How does a small protein grip a stretch of β-sheet where greasy side chains lie among charged and polar ones? The target, a bacterial thioesterase domain-containing protein, poses that problem: covering its hydrophobic surface also takes water from neighbouring groups, which then need new partners.

The target sequence is: MNDTLKERLGLFGQHGYDRSLVGMEVLEAEGGRARARLPVGEPVQNLGGALHGGAVATLVDVVGTLAIMTADREGRPGVSTDLNVSWFSPAPGDSTVLVEATVLKSGRTLAFVQVDIRREKDGVLVAQGRMTKFLS

The starting design, an 84-residue minibinder, is: SGKPKLNGNFSAAVIQFMRLKQDLFAQVDQENKEESELKVLEELIEVFYEGDYSQADKEQIVAVIDDFFGDDPEYQEFEKKFYN

The predicted pose of the binder on its target:
Amino acid sequence: MNDTLKERLGLFGQHGYDRSLVGMEVLEAEGGRARARLPVGEPVQNLGGALHGGAVATLVDVVGTLAIMTADREGRPGVSTDLNVSWFSPAPGDSTVLVEATVLKSGRTLAFVQVDIRREKDGVLVAQGRMTKFLS
Amino acid sequence: SGKPKLNGNFSAAVIQFMRLKQDLFAQVDQENKEESELKVLEELIEVFYEGDYSQADKEQIVAVIDDFFGDDPEYQEFEKKFYN
Repeated sequence: MNDTLKERLGLFGQHGYDRSLVGMEVLEAEGGRARARLPVGEPVQNLGGALHGGAVATLVDVVGTLAIMTADREGRPGVSTDLNVSWFSPAPGDSTVLVEATVLKSGRTLAFVQVDIRREKDGVLVAQGRMTKFLS
Repeated sequence: SGKPKLNGNFSAAVIQFMRLKQDLFAQVDQENKEESELKVLEELIEVFYEGDYSQADKEQIVAVIDDFFGDDPEYQEFEKKFYN
């Protein structure tokens, strides 16, 4: 994982909306792939104590963008033009999720990523996101 | 060149076309990636020709396809239909 990307993820955890992802740890970020771990602590829980659907969408955006940056020679984060998420199972409070983003295709200025979020303990698919970045 | 370029402001129709792209690329066989991606291209071209798009949307959709496949020889053969 390159040092610039590690620094940018630290800044995300320290600024604005990304503060709710405190405790996220990047495990891998290279070659159009990114993997991260997030404990389902109180700041990311919904009223029922499970991982908030909005936090899921934020994980798709943040970890998906990281994967796209590792595939791009200039490391461009771009702007999202489309983000979609399907939810399948809850991630309970006091659990941890694994987030894996994979660039499916990168063109000249468009990049397309899929992000899977799974419970660490049993591998159950919590959600799957897909996102398009415009890298102008 | 005189090819349409992506402008970053996509209509709902163009976004829906790009979502089909997402689904098709998610199914690409990594062991046969080049062949599978050409099949994605063929499907996208078929959907483009069957769709009822405004002229502005058609230009953006062609630019999307070109962004991903513009250097592919098989795409370059289809390209004449888009620009001539």

All structures and binding outcomes here are computed predictions, and none comes from an experiment.

Initially, the binder's helix 1 lies across the target's strands, helix 2 reaches target K105, and helix 3 meets the target loop G107–T109. Each mutant is compared with its parent, the best design so far.

## Three positions along helix 1

Is binding better after Q22→V, D23→Q and F25→Q, or not? Not: it is predicted to be worse.

In the parent, binder Q22 hydrogen-bonds to target D82, N84 and T132, binder D23 pairs with target R130, and binder F25 rests against target K105 and F112. The substitutions remove, respectively, an amide, a charge and an aromatic ring. Any could matter, but the mutant cannot be placed reliably on the target, so its contacts are unknown.

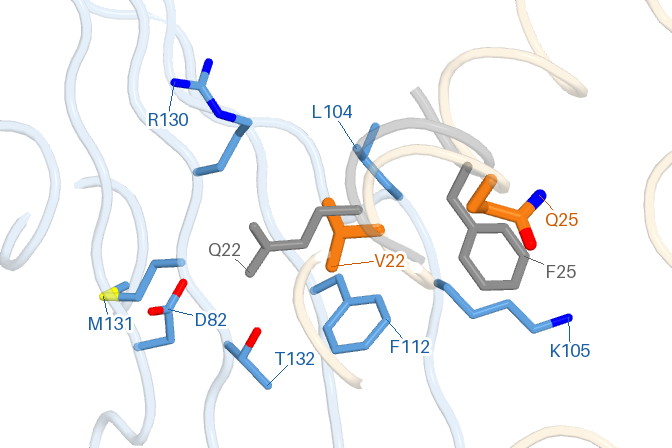
Binder Q22→V and F25→Q near target D82, K105, F112 and T132, with old side chains gray, new ones orange and target residues blue. Throughout, dashed lines are the polar contacts of just the one model drawn; a bond that most other predictions lack is treated as absent in the text.

## A proline and a threonine

A quick check on A12→P and V47→T: gain, loss, or wash? A large predicted gain, and this mutant becomes the parent.

Neither position, in helices 1 and 2 respectively, holds a steady target contact before or after. Elsewhere, binder M18 now meets target F112 and binder A26 meets target L104, while binder Q22 gives up its bonds to target D82 and N84. Proline restricts the backbone and may reseat helix 1, but that is an inference, and neither substitution is tested alone.

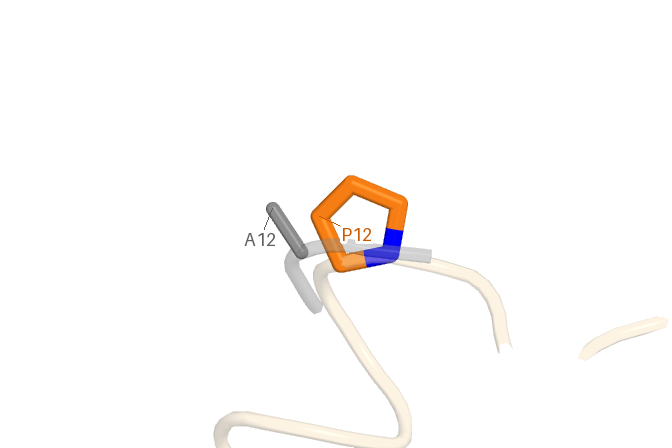
Binder A12→P, with no target residue close enough to draw.

## Glutamines and a serine

What do G8→Q, D23→S and F25→Q do to binding? They are predicted to impair it severely.

Binder Q8, in a loop, gains contact with target F134. However, short, neutral serine cannot keep the salt bridge to target R130, and binder Q25 lies against target L104 and K105 without reaching F112. The recently gained contacts of binder M18 and A26 also disappear. Lost charge pairing and hydrophobic cover probably outweigh the additions.

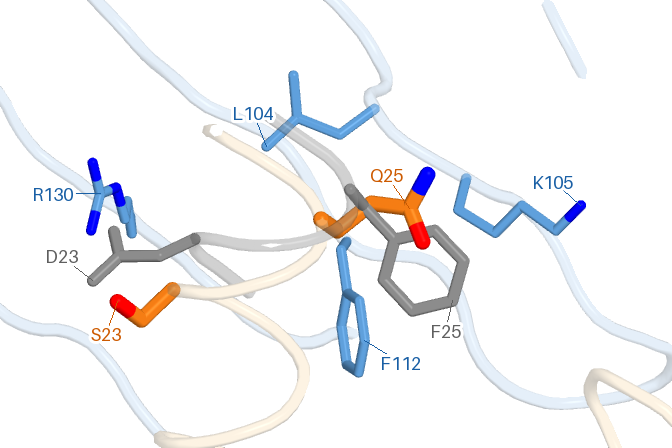
Binder F25→Q and D23→S beside target L104, K105, F112 and R130.

## Changing size and charge

Does the design bind better after I15→V and E37→Q? No, predicted binding is far worse.

Valine, a carbon smaller than isoleucine, still reaches target D82 from helix 1 but loses target T81. On helix 2, glutamine replaces the salt bridge to target K105 with a hydrogen bond. The lysine plausibly prefers a negative partner, though the smaller valine may share the blame.

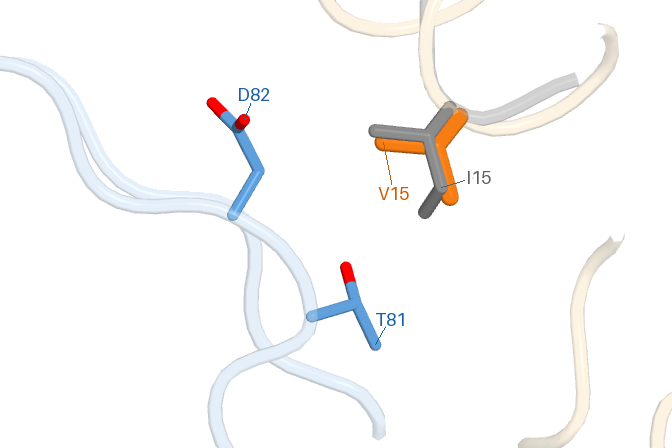
Binder I15→V beside target T81 and D82.

## An arginine and a tyrosine

Are N7→R and E37→Y a gain, a loss, or a wash? A large loss in modelled binding.

Binder loop position 7 only grazes target F134 with either side chain. Tyrosine at binder position 37 still leans on target K105 but offers no opposite charge. This salt bridge is also missing in the preceding mutant, which strengthens the case that it matters.

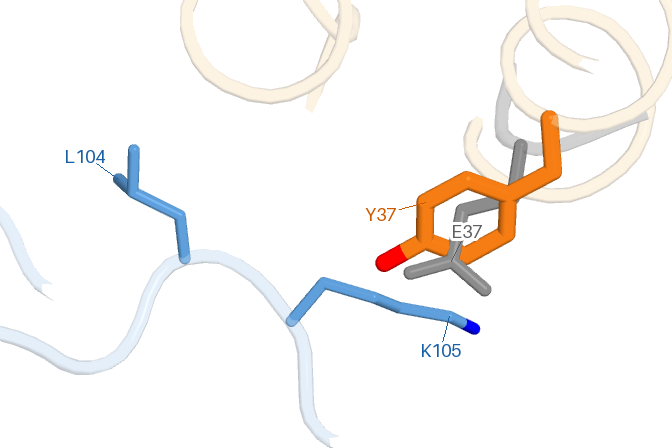
Binder E37→Y beside target L104 and K105.

## Around target L110

How do L6→M, M18→L and D67→Y affect binding? They greatly weaken it in the prediction.

All three original residues touch target L110. Binder M18 also reaches target F112 and T132, while binder D67, on helix 3, hydrogen-bonds to the backbone of target R108, T109 and L110. A bulky tyrosine seems ill suited to replace that compact carboxylate, but no dependable arrangement of the mutant complex emerges to confirm this.

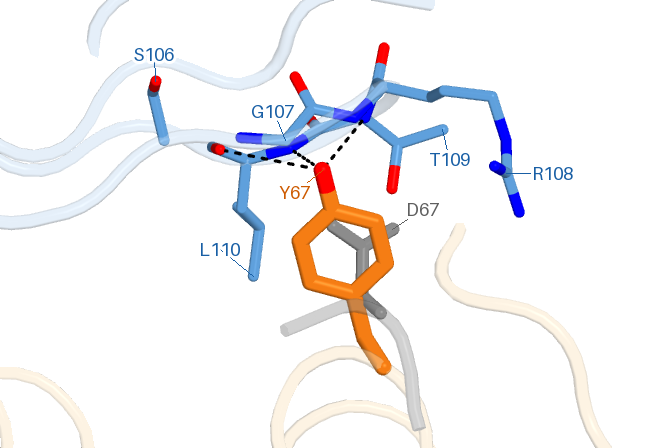
Binder D67→Y at the target segment from S106 to L110.

## A ring and a branch on helix 1

Is binding better with I15→Y and Q22→I, or not? Not: it is computed to be much worse.

Binder Y15 keeps target T81 but loses D82. Binder I22 settles against target L104, F112 and R130, yet cannot make glutamine's hydrogen bond to target T132. Binder M18 and R19 also slip away from target T132 and D82, respectively. Extra greasy contact apparently does not repay these losses.

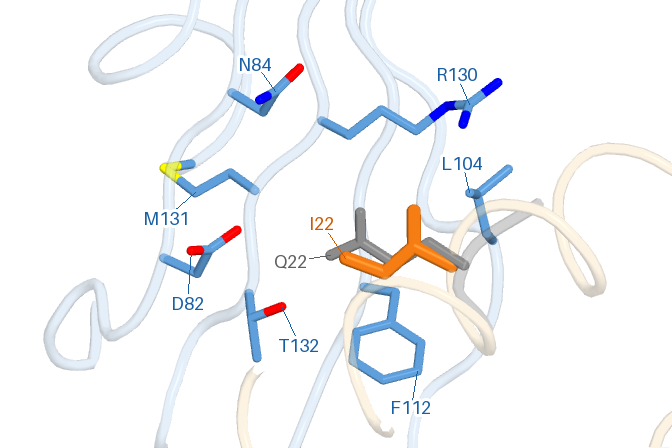
Binder Q22→I among target residues including L104, F112, R130 and T132.

## The early loop and helix 3

Gain, loss, or wash for L6→S, N7→D and F68→Y? A heavy predicted loss.

Binder S6 gives up leucine's contact with target L110, and binder D7, like the asparagine before it, only brushes target F134. Binder Y68 stays against target K105–G107 and L110 but loses F112, as does binder M18. Helix 1 also loses contacts with target D82. Added polarity may sit poorly against the hydrophobic patch.

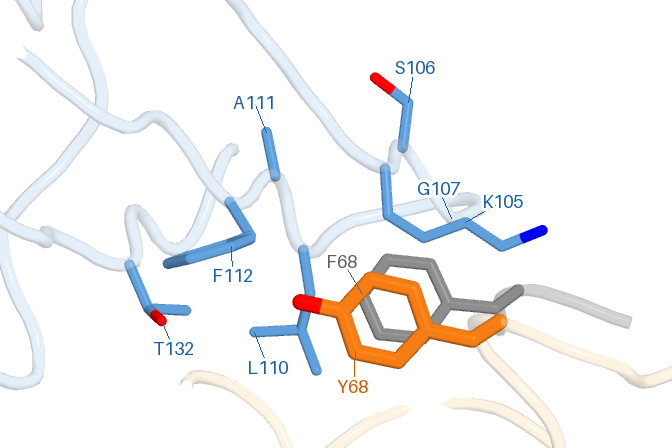
Binder F68→Y near target K105, S106, G107, L110 and F112.

## Like for like

What happens to binding with M18→L and D66→E? It is predicted to fall sharply.

Flexible methionine spans target L110, F112 and T132, whereas branched leucine only skims target T81, D82 and L110. On helix 3, glutamate keeps aspartate's charge but loses its salt bridge and backbone hydrogen bond to target R108. Similar chemistry need not mean a similar fit, though this mutant cannot separate the two effects.

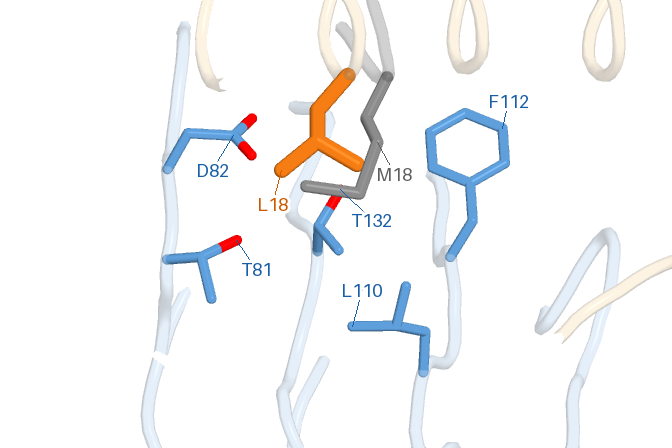
Binder M18→L near target T81, D82, L110, F112 and T132.

## Longer polar side chains

Does binding improve after I15→R and A26→Q? No, it is expected to be worse.

Binder R15 hydrogen-bonds to the backbone of target T81, and binder Q26 trades alanine's contact with target L104 for a hydrogen bond to target Q114. Meanwhile, binder M18 loses target T132 and binder R19 loses target D82. New hydrogen bonds largely replace bonds to water, so they may not compensate for lost packing.

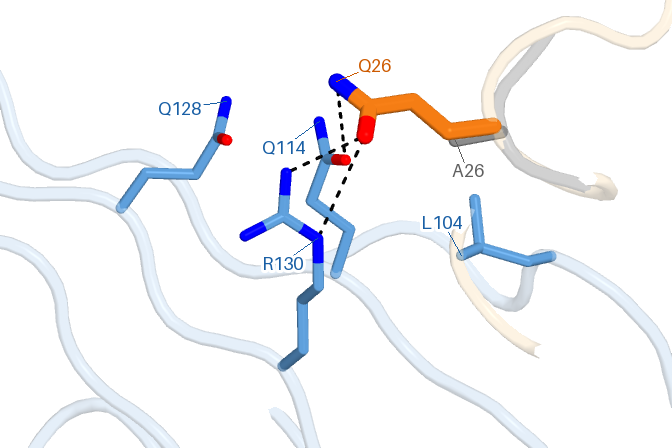
Binder A26→Q near target L104, Q114, Q128 and R130.

## Moving a charge, adding a hydroxyl

Do Q22→E, D23→Q and F68→Y add up to a gain, a loss, or a wash? A large computed loss.

The mutant's position on the target is uncertain, so only the parent offers clues. The acid that pairs with target R130 is neutralized, while a charge and a hydroxyl appear at positions that touch target F112. Both could be costly to bury against that ring.

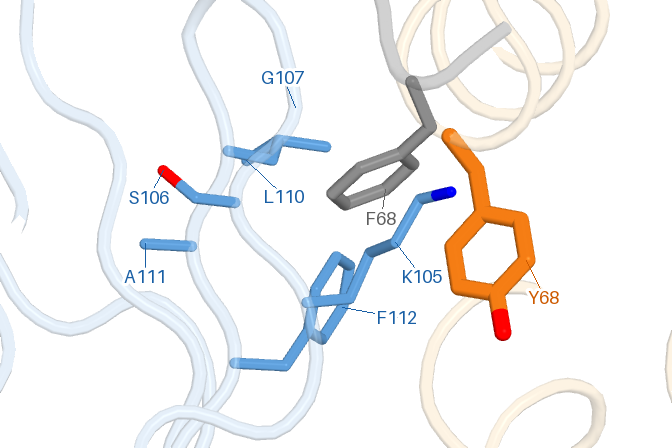
Binder F68→Y beside target K105–G107 and L110–F112.

## A substitution in each helix

What do K21→A, E46→K and D66→E do to binding? They strongly enhance it in the prediction, and all three pass into the new parent.

Binder K21 has no steady target contact, but alanine there nestles against target F112, plausibly improving the hydrophobic fit. Binder position 46 remains off the interface. Binder E66 only grazes target R108, and binder I15 loses target T81.

No substitution earns the credit alone. Still, the salt bridge to target R108 is dispensable here, which suggests that M18→L is the greater liability in the earlier pairing with D66→E.

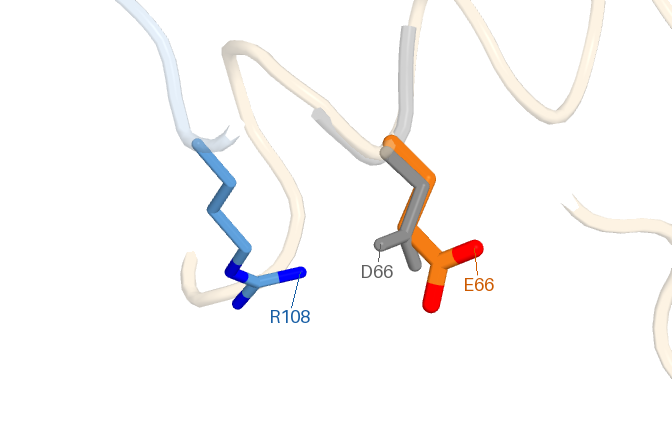
Binder D66→E beside target R108.

## Two aromatic rings

Is binding better after L6→F and D67→Y, or not? Not: the prediction is far worse.

Binder F6 keeps target L110 and adds F134. Binder Y67 still touches target T109 and L110, but aspartate's hydrogen-bond network is gone, and binder M18 loses target L110. The target loop seems to need a polar partner that a ring cannot imitate.

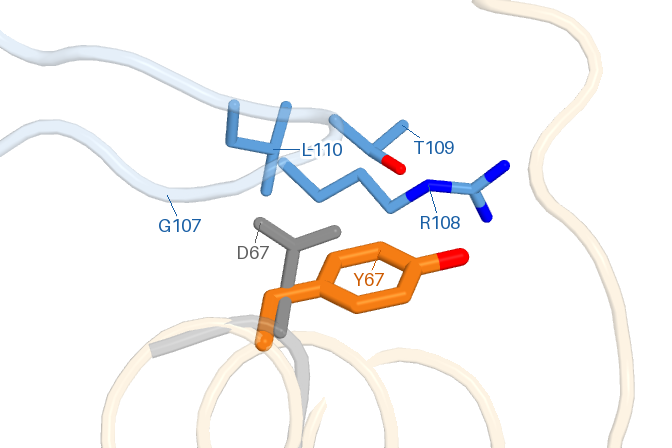
Binder D67→Y against target G107, R108, T109 and L110.

## One aspartate in, one out

A quick check on A26→D and D67→I: gain, loss, or wash? A predicted loss.

Binder D26 keeps target L104 and adds a salt bridge to target R130. Binder I67 touches target G107 and L110 but makes no hydrogen bonds to the loop, and binder E37 loses its packing against target K105. Isoleucine and tyrosine both forfeit the same network, making it a likely cause.

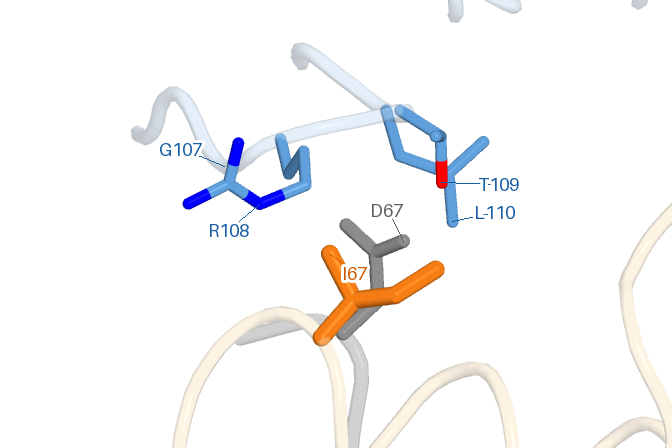
Binder D67→I against target G107, R108, T109 and L110.

## Two glycines and a leucine

How do G2→N, L20→K and G51→E change binding? They leave predicted binding about the same, and the parent stays.

Binder positions 2 and 51 lie in loops and position 20 in helix 1. None contacts the target steadily before or after, which probably explains why the added polarity is tolerated.

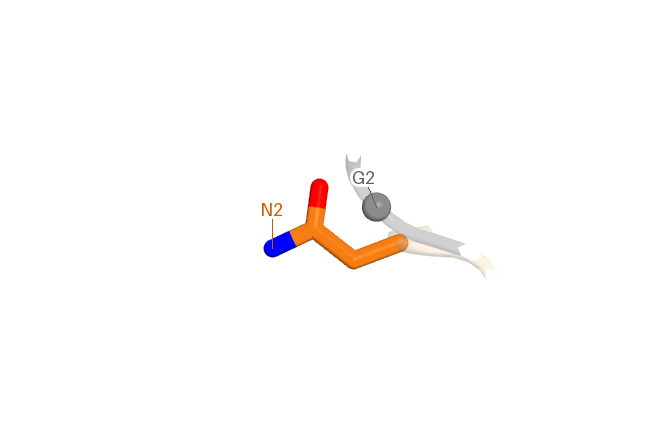
Binder G2→N, with no target residue near enough to show.

## The contact face of helix 1

Is binding any better with M18→R, Q22→H and D23→A? No, it is modelled as far worse.

Binder R18 keeps target L110 but loses F112 and T132. Binder H22 hydrogen-bonds to the backbone of target V113 instead of to T132, and binder A23 cannot pair with target R130. The salt bridge from binder R19 to target D82 also breaks. The damage is probably shared between packing and charge pairing.

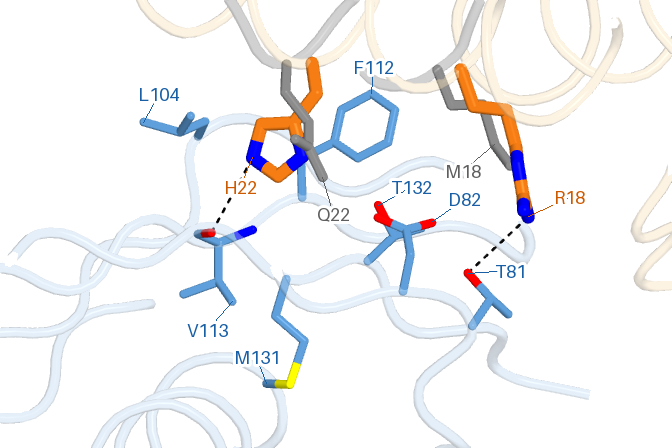
Binder Q22→H and M18→R near target D82, F112, V113 and T132.

## What this target wants

The best design carries A12→P, K21→A, E46→K, V47→T and D66→E. It is predicted to bind far better than the start, with a confidently modelled interface.

Its sequence is: SGKPKLNGNFSPAVIQFMRLAQDLFAQVDQENKEESELKVLEELIKTFYEGDYSQADKEQIVAVIEDFFGDDPEYQEFEKKFYN

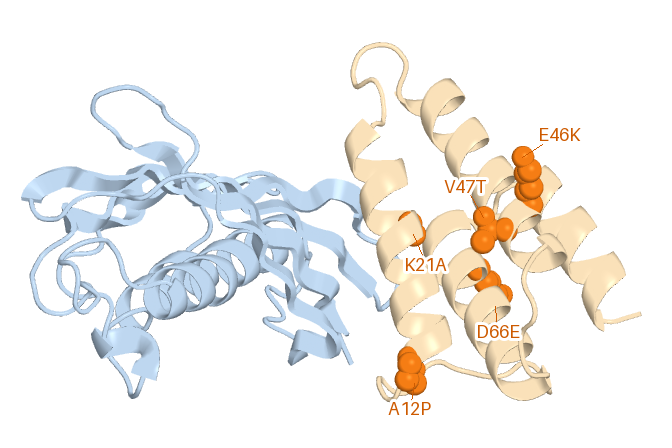
The whole final complex, with the target pale blue, the binder pale orange and side chains that differ from the start as orange spheres.

The predictions favor hydrophobic cover over target L104, L110 and F112. The binder supplies it with flexible M18, aromatic F25 and F68, and small A21 and A26, supported by L6, F10 and V64. Around that patch, they favor matched polar partners: binder D67 for the backbone of target R108–L110, binder Q22 for target T132, and binder R19, D23 and E37 for target D82, R130 and K105, respectively.

Because the substitutions come in groups, these preferences remain inferences. The predictions argue against replacing binder D67 with a bulky or greasy residue, neutralizing binder D23 or E37, exchanging binder M18 or Q22, or making binder F25 or F68 more polar, even when the mutant gains a contact elsewhere.